# Nanobody designs against an antibiotic biosynthesis monooxygenase

The target was an antibiotic biosynthesis monooxygenase from Paracoccaceae, possibly a single domain of it.

Target sequence: MSTQPATITAEGAGPVLEIVTFRLLDGTDEAAFLTAAAGTEALLRERGSLVRRALVRDADGLWTDVVEWTSIEAAMAAAEAVMSHPDFAPFGAMIDPGTVTMRHAPIRWRMD

Starting nanobody, numbered sequentially along the chain: EVQLVESGGGLVQAGGSLRLSCVASGITRPLLYMAWYRQPPGNERDWVATIFGDVTKYADSVKGRFTVSRDNAKNTLYLQMNSLEPEDTATYYCWDVLSEIWGQGTLVTVSS

Predicted structure:
Amino acid sequence: MSTQPATITAEGAGPVLEIVTFRLLDGTDEAAFLTAAAGTEALLRERGSLVRRALVRDADGLWTDVVEWTSIEAAMAAAEAVMSHPDFAPFGAMIDPGTVTMRHAPIRWRMD
Amino acid sequence: EVQLVESGGGLVQAGGSLRLSCVASGITRPLLYMAWYRQPPGNERDWVATIFGDVTKYADSVKGRFTVSRDNAKNTLYLQMNSLEPEDTATYYCWDVLSEIWGQGTLVTVSS
Repeated sequence: MSTQPATITAEGAGPVLEIVTFRLLDGTDEAAFLTAAAGTEALLRERGSLVRRALVRDADGLWTDVVEWTSIEAAMAAAEAVMSHPDFAPFGAMIDPGTVTMRHAPIRWRMD
Repeated sequence: EVQLVESGGGLVQAGGSLRLSCVASGITRPLLYMAWYRQPPGNERDWVATIFGDVTKYADSVKGRFTVSRDNAKNTLYLQMNSLEPEDTATYYCWDVLSEIWGQGTLVTVSS
């Protein structure tokens, strides 16, 4: 597998990591949530600015959705598009919205 | 600066109705992912309703009685509360997921 060299990017000009933590609404079935999350994949890939994504959950039920976008502008545009698209509604409706924390951070270094 | 200001609370008899408003300022994007919470006296803040795009979801305790809606031209989120019960007495807050901002709250008191 070819690995990309580590990349150091100028502030504000390059790829960003979007880090979203949240809890699900009480009584939400995890399998249903993962199905809803999978339902978002095609539209996110269609935008062409998604680099990678992982959706993880710790033992205490805190979920983290980690997404690399090609730019902060791409991340912000994707967030708006997600919230207006019916394919994302099942995913978003299972989340306890008051537990959501979202950060965007420029990637200063990464490796494969 | 992003601000959310709730209004429309007050004293109402059981069986009555109220319509709450949450006016957003400092947000230029549509209000696509928002929620209502309530905090009964001496208790924790409880989720009431979510709006995600055109999809709405409600806590079981309010389903069929409360309706969330929004008017993006007015940057306003609404909560229509019908068939109010004394257990609905609480300070009601709106929450904007993307800005991670709570409103100041509006008190609803439902007398028996």

All structures and outcomes here were computed, with effects judged by a predicted interface score, and none was confirmed by experiment.

## 1. R29N and T50V

This pair was predicted to be harmful. The binder's CDR1 Arg29 had only grazed target Glu80, while CDR2 Thr50 had rested against target Pro97. Neither replacement held a steady contact. The pose shifted, and binder Leu32, Tyr37 and Trp47 lost their packing on target Met83, Gly98 and Pro97, respectively. The starting design remained the template.

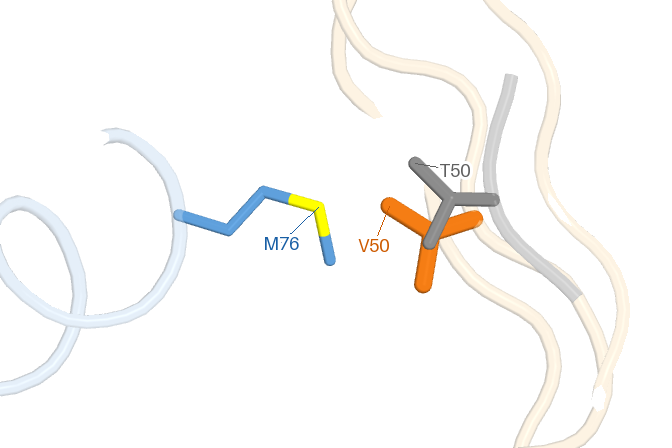
T50V near target Met76, with the old binder laid onto the new pose, the old side chain gray, the new one orange and target residues blue. Only one of the repeated predictions is pictured each time, with dashes for its possible hydrogen bonds; the discussion ignores those that don't recur across predictions.

## 2. L32F, F52V and V97L

The variant was far inferior by the score and could not be placed reliably on the target. In the template, binder Leu32 (CDR1) touched target Met83, Phe52 (CDR2) covered target Met83, Phe88, Ala89 and Gly92, and Val97 (CDR3) met target Pro97 and Val100. Three nonpolar contacts changed shape at once, so no single cause could be identified.

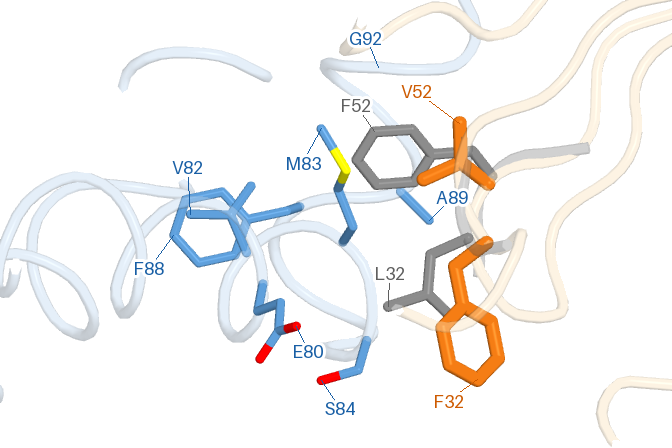
F52V and L32F laid onto the earlier pose, near target Met83, Phe88, Ala89 and Gly92.

## 3. Y33I and F52Y

These substitutions were predicted to be harmful, and the docking became uncertain. The binder's CDR1 Tyr33 had lain against target Met83 and Pro97 and hydrogen-bonded to the target's Gly92 backbone. Isoleucine offered neither ring nor hydroxyl, while Tyr52 brought a polar group to a largely nonpolar patch. Either could have cost the fit.

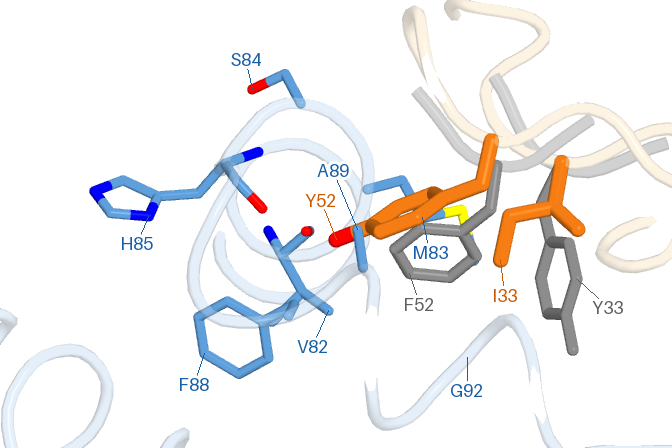
F52Y and Y33I laid onto the earlier pose, beside target Met83, Phe88 and Gly92.

## 4. R29Q, Y33R and E100W

The combination was predicted to be very harmful and yielded no dependable complex. Binder Arg33 put a charge where a ring had met nonpolar target residues. In CDR3, bulky Trp100 replaced a glutamate that had touched target Thr101 and bonded to the backbone of target Met102. Binder position 29 had little contact to lose.

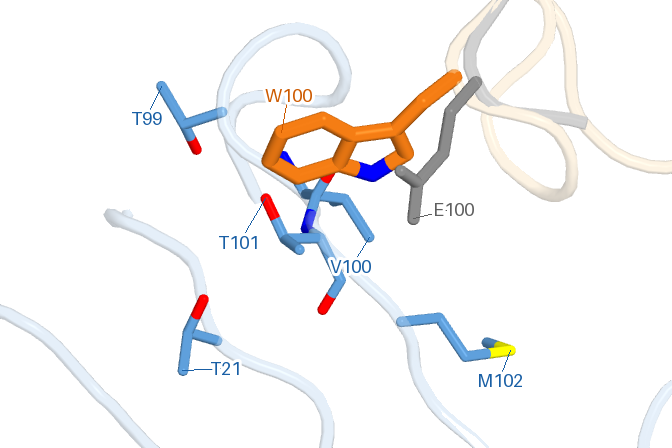
E100W laid onto the earlier pose, near target Val100, Thr101 and Met102.

## 5. L32F, L98P and E100Q

This design was superior by the score and became the template, carrying all three substitutions forward. Binder Phe32 reached target Ser84 and His85 as well as Met83, whereas leucine had met only Met83. In CDR3, Pro98 kept leucine's contact with the same methionine. Binder Gln100 bonded to the backbone of target Val100, giving up Thr101 and Met102. The ring's wider coverage was a plausible contributor, though it was not tested alone.

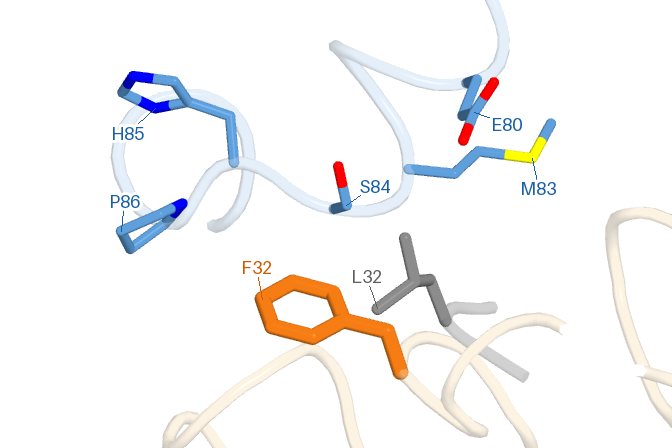
L32F beside target Met83, Ser84 and His85.

## 6. F52W and K57M

By the score, this pair was far inferior, and no trustworthy pose emerged. Binder Trp52 may have been too large to sit against the target's helical Phe88, Ala89 and Gly92. Met57, also in CDR2, removed the charge of a lysine that had leaned on target Ala93.

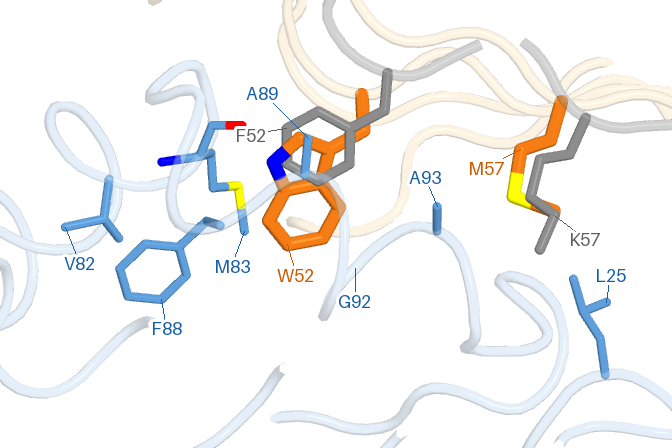
F52W and K57M with target Leu25, Phe88, Gly92 and Ala93.

## 7. T50Q, K57R and V97L

A very harmful effect was predicted for this set, with the binder's placement unresolved. All three side chains grew: binder positions 50 and 97 had both touched target Pro97, and position 57 had touched target Ala93. Crowding was possible, but no contacts were available to show it.

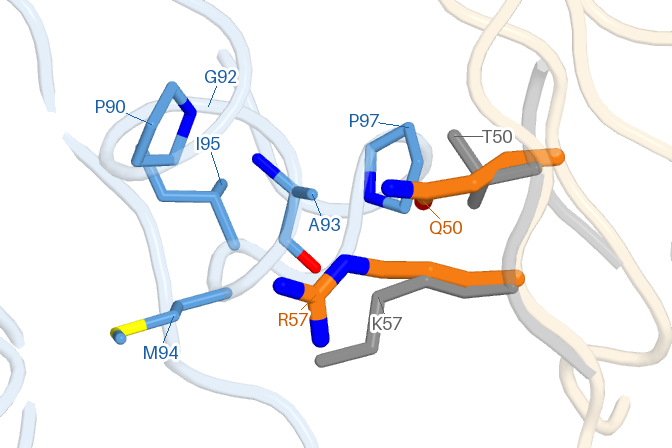
K57R and T50Q laid onto the earlier pose, near target Ala93, Ile95 and Pro97.

## 8. Y33F, K57R and Q100L

The variant was inferior by the score. Binder Phe33 still lay against target Met83 and Pro97 but lacked the hydroxyl that had bonded to the Gly92 backbone. Binder Leu100 likewise exchanged a backbone hydrogen bond for packing on target Val100 and Thr101. Binder Arg57 added a bond to the target's Ala93 backbone, which apparently did not offset the other changes.

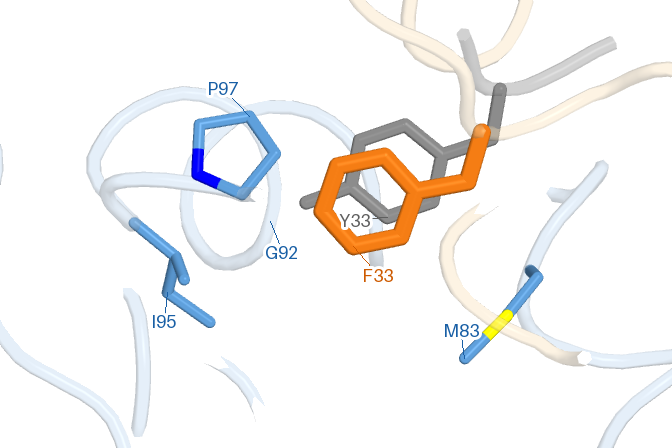
Y33F among target Met83, Gly92, Ile95 and Pro97.

## 9. F32S, Y33L and V97Y

Together these were predicted to be very harmful, leaving no credible binding mode. The binder lost both CDR1 rings that had flanked target Met83, and a large tyrosine replaced its compact Val97 beside target Pro97 and Val100. Lost coverage, crowding or both may have been responsible.

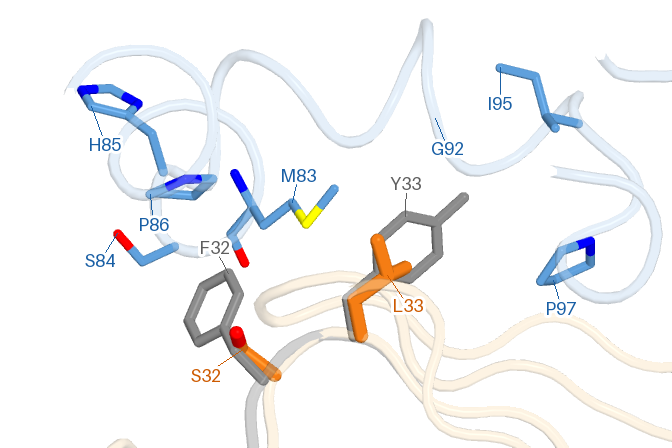
F32S and Y33L laid onto the earlier pose, near target Met83, His85 and Pro97.

## 10. A35E, F52V and V55S

This round was far inferior by the score, and the model settled on no reliable arrangement. Binder Ala35, in CDR1, had sat against target Pro97, where a longer, charged glutamate probably fitted poorly. The two CDR2 substitutions also reduced the nonpolar surface that had faced target Ala89.

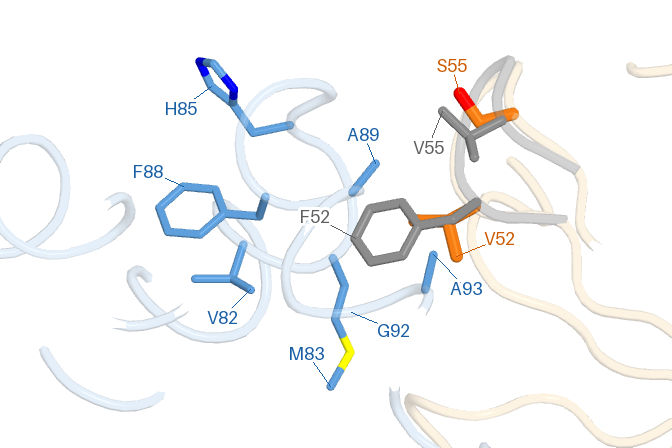
F52V and V55S laid onto the earlier pose, beside target Phe88, Ala89 and Ala93.

## 11. K57Q, W95Y and P98M

The three substitutions were predicted to be harmful. Tyr95 in the binder's CDR3 still covered target Pro97 and Gly98 but lost tryptophan's hydrogen bond to the Pro97 backbone. Binder Gln57 kept target Ala93, and binder Met98 added target Glu80 to its Met83 contact. The missing bond was the most visible loss and a possible cause.

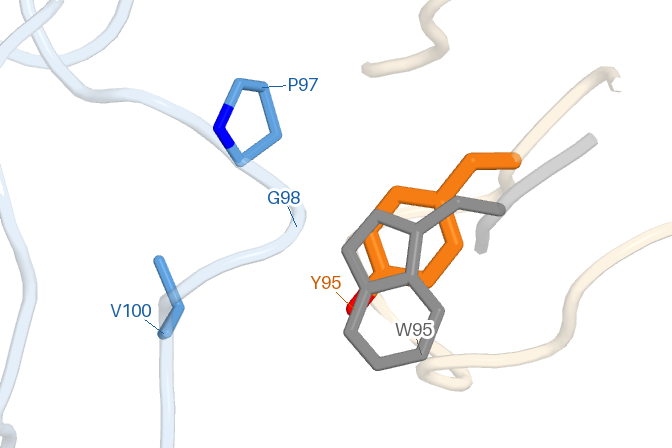
W95Y beside target Pro97, Gly98 and Val100.

## 12. T50I, P98M and Q100E

The score placed this variant far below the template, with no convincing pose. Binder Ile50 added branched bulk next to target Pro97, and binder Met98 removed proline's backbone restraint next to target Met83. Glutamate at binder position 100 had been tolerated in the starting design, making it a less obvious suspect.

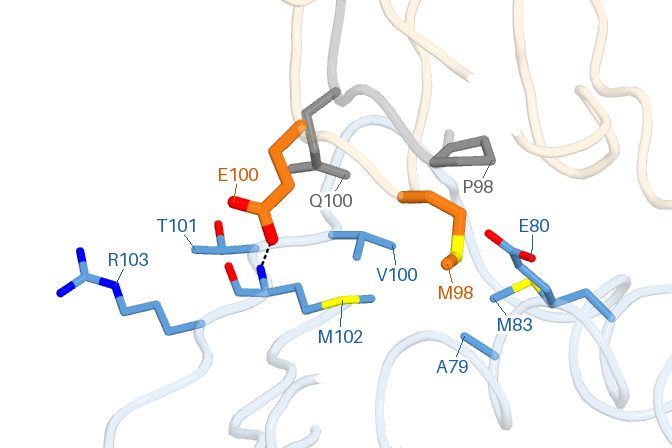
P98M and Q100E with target Glu80, Met83, Val100 and Met102.

## 13. T50I and V55Y

This pair was predicted to be very harmful. Binder Ile50 retained target Pro97 and gained Leu25, and binder Phe32 picked up target Glu80. Binder Tyr55 left valine's partner, target Ala89, for Ala93, which binder Lys57 no longer touched. The ring may have displaced the lysine, but the contacts did not explain so large a drop.

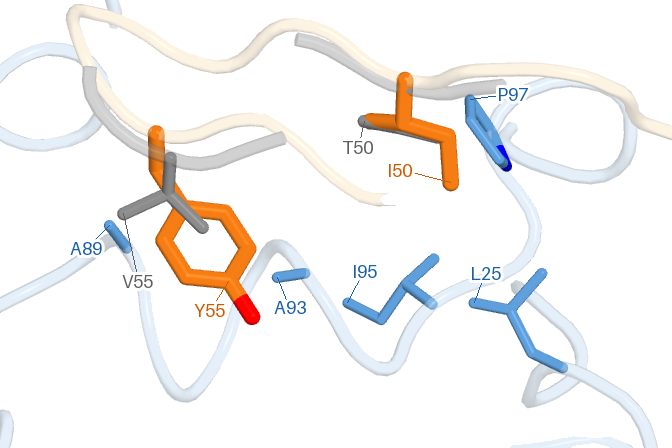
T50I and V55Y near target Leu25, Ala89, Ala93 and Pro97.

## 14. T50Y and V97L

The design was far inferior by the score and docked differently. Both binder positions left target Pro97: Tyr50 met target Glu80, and Leu97 met target Met102. The original arrangement seemingly could not hold both larger side chains.

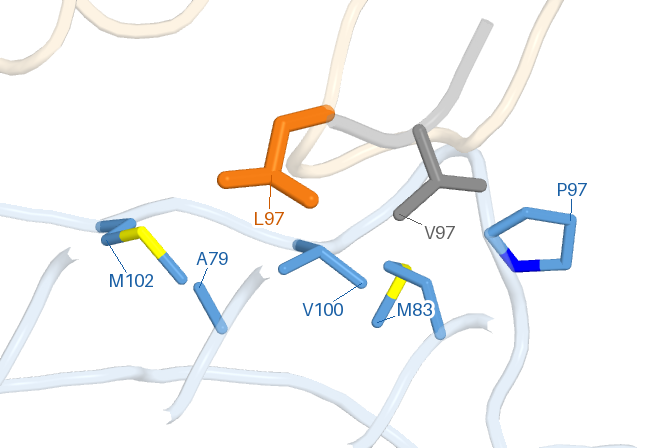
V97L with target Met83, Pro97, Val100 and Met102.

## 15. F52V, P98R and Q100E

These substitutions were predicted to be helpful, and all entered the template. Binder Arg98 kept target Met83 and formed a salt bridge with Glu80, which proline could not do. Binder Glu100 moved its hydrogen bond from the target's Val100 backbone back to Met102.

Binder Val52 gave up target Met83 and Gly92, kept Phe88 and Ala89, and gained Ala93. Binder Tyr33 now also packed against target Phe88 and Gly92, perhaps using the vacated space. F52V had appeared in two far inferior designs, so its effect seemed to depend on the accompanying substitutions.

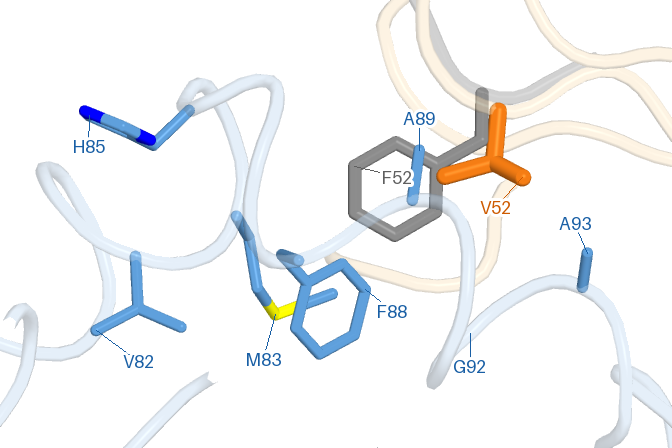
F52V beside target Met83, Phe88, Ala89 and Ala93.

## 16. Y33W and T50Q

The pair was superior by the score and was carried into the template. Binder Trp33 lost tyrosine's bond to the target's Gly92 backbone but kept its packing partners and added target Ile95. Binder Gln50 stayed against target Pro97, and its longer reach let the amide bond to the backbones of target Ala93 and Ile95. Framework Tyr37 and Trp47 gained contact with target Pro97, and binder Val52 with target Gly92. Broader packing and new hydrogen bonds may both have helped, although T50Q had been part of a far inferior combination in round 7.

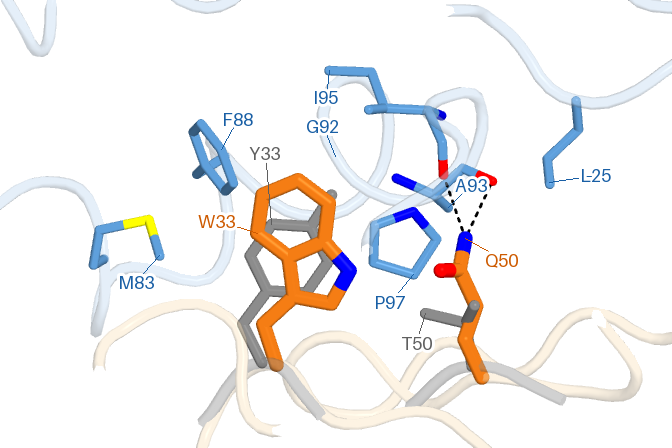
Y33W and T50Q among target Phe88, Gly92, Ala93, Ile95 and Pro97.

## 17. F32Y, Q50T and R98F

This set was predicted to be harmless, scoring about level with the template, which was retained. Binder Tyr32 gained target Phe88 and a bond to the His85 backbone. Binder Thr50 lost both backbone bonds, and binder Phe98 kept target Met83 without the salt bridge. Binder Trp33 traded target Pro97 for Val100, while binder Tyr37 and Val52 lost target Pro97 and Gly92, respectively. Gains may have balanced losses, but neither Gln50 nor Arg98 appeared indispensable.

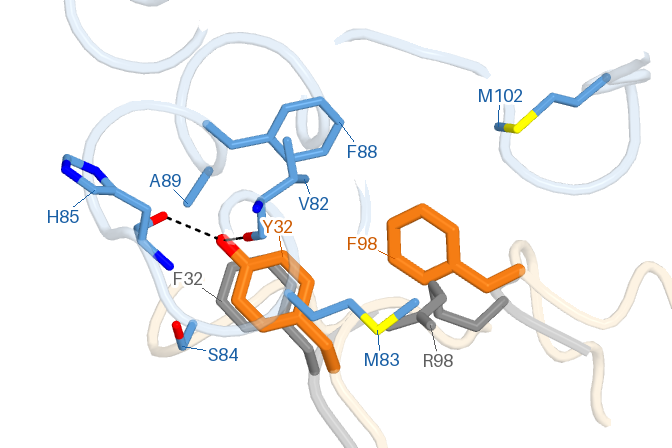
F32Y and R98F near target Met83, Ser84, His85 and Phe88.

## 18. W95D and R98L

The prediction for this pair was harmful, so the template stood. Binder Asp95 only brushed target Pro97 and Gly98, losing tryptophan's packing and backbone bond. Binder Leu98 kept target Met83 but not the Glu80 salt bridge, and binder Val97 lost its own Met83 contact. Since round 17 had tolerated losing the bridge, W95D was the likelier cause.

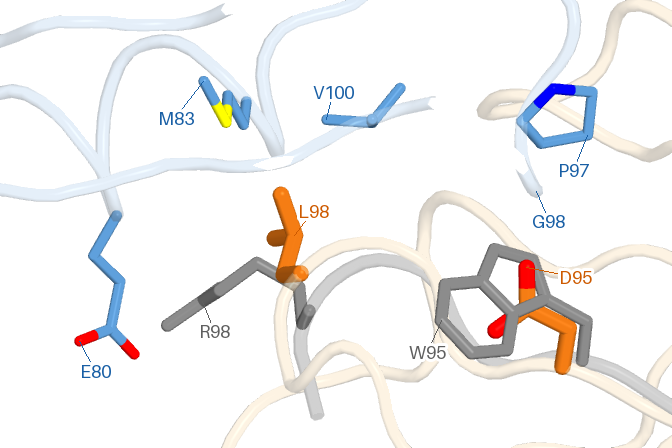
R98L and W95D with target Glu80, Met83, Pro97 and Gly98.

## What the predictions favored

The best design came from round 16. It was far superior to the start by the score, had a confidently modelled interface, and carried L32F, Y33W, T50Q, F52V and L98R, with position 100 back to glutamate.

Final sequence: EVQLVESGGGLVQAGGSLRLSCVASGITRPLFWMAWYRQPPGNERDWVAQIVGDVTKYADSVKGRFTVSRDNAKNTLYLQMNSLEPEDTATYYCWDVRSEIWGQGTLVTVSS

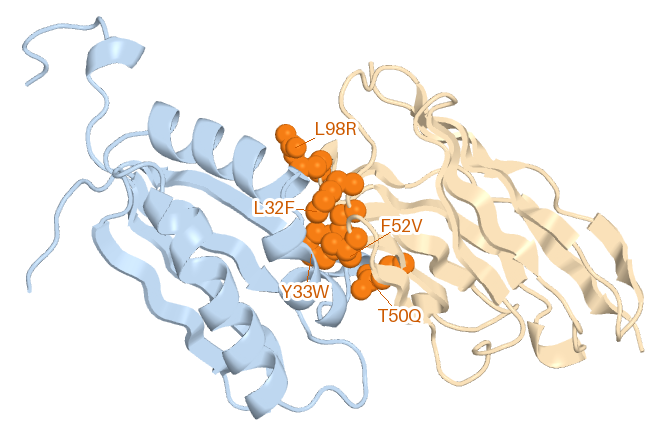
The whole final complex, with the target pale blue, the binder pale orange and side chains that differ from the start as orange spheres.

The predictions favored a binder that surrounded target Pro97 and covered the nonpolar surface from Met83 to Ala93. That meant aromatic side chains at binder positions 32 and 33, compact valines at 52 and 55, and small Ala35 and Val97 beside the proline. Binder Trp95 and framework Tyr37, Trp47 and Trp102 completed the enclosure of target Pro97 and Gly98.

Favored polar groups mostly met the target's backbone: binder Gln50 at Ala93 and Ile95, Trp95 at Pro97, and Tyr37 at Gly98, with another bond to target Asp96. Binder Arg98 suited target Glu80, although both it and Gln50 could be replaced when Tyr32 was present.

The predictions argued against enlarging binder Val97, replacing Trp95, removing the ring at 33, or putting valine, isoleucine or tyrosine at 50. Variants that changed Ala35, Val55 or Lys57 were also inferior. Every round combined substitutions, so these preferences remained inferences about combinations.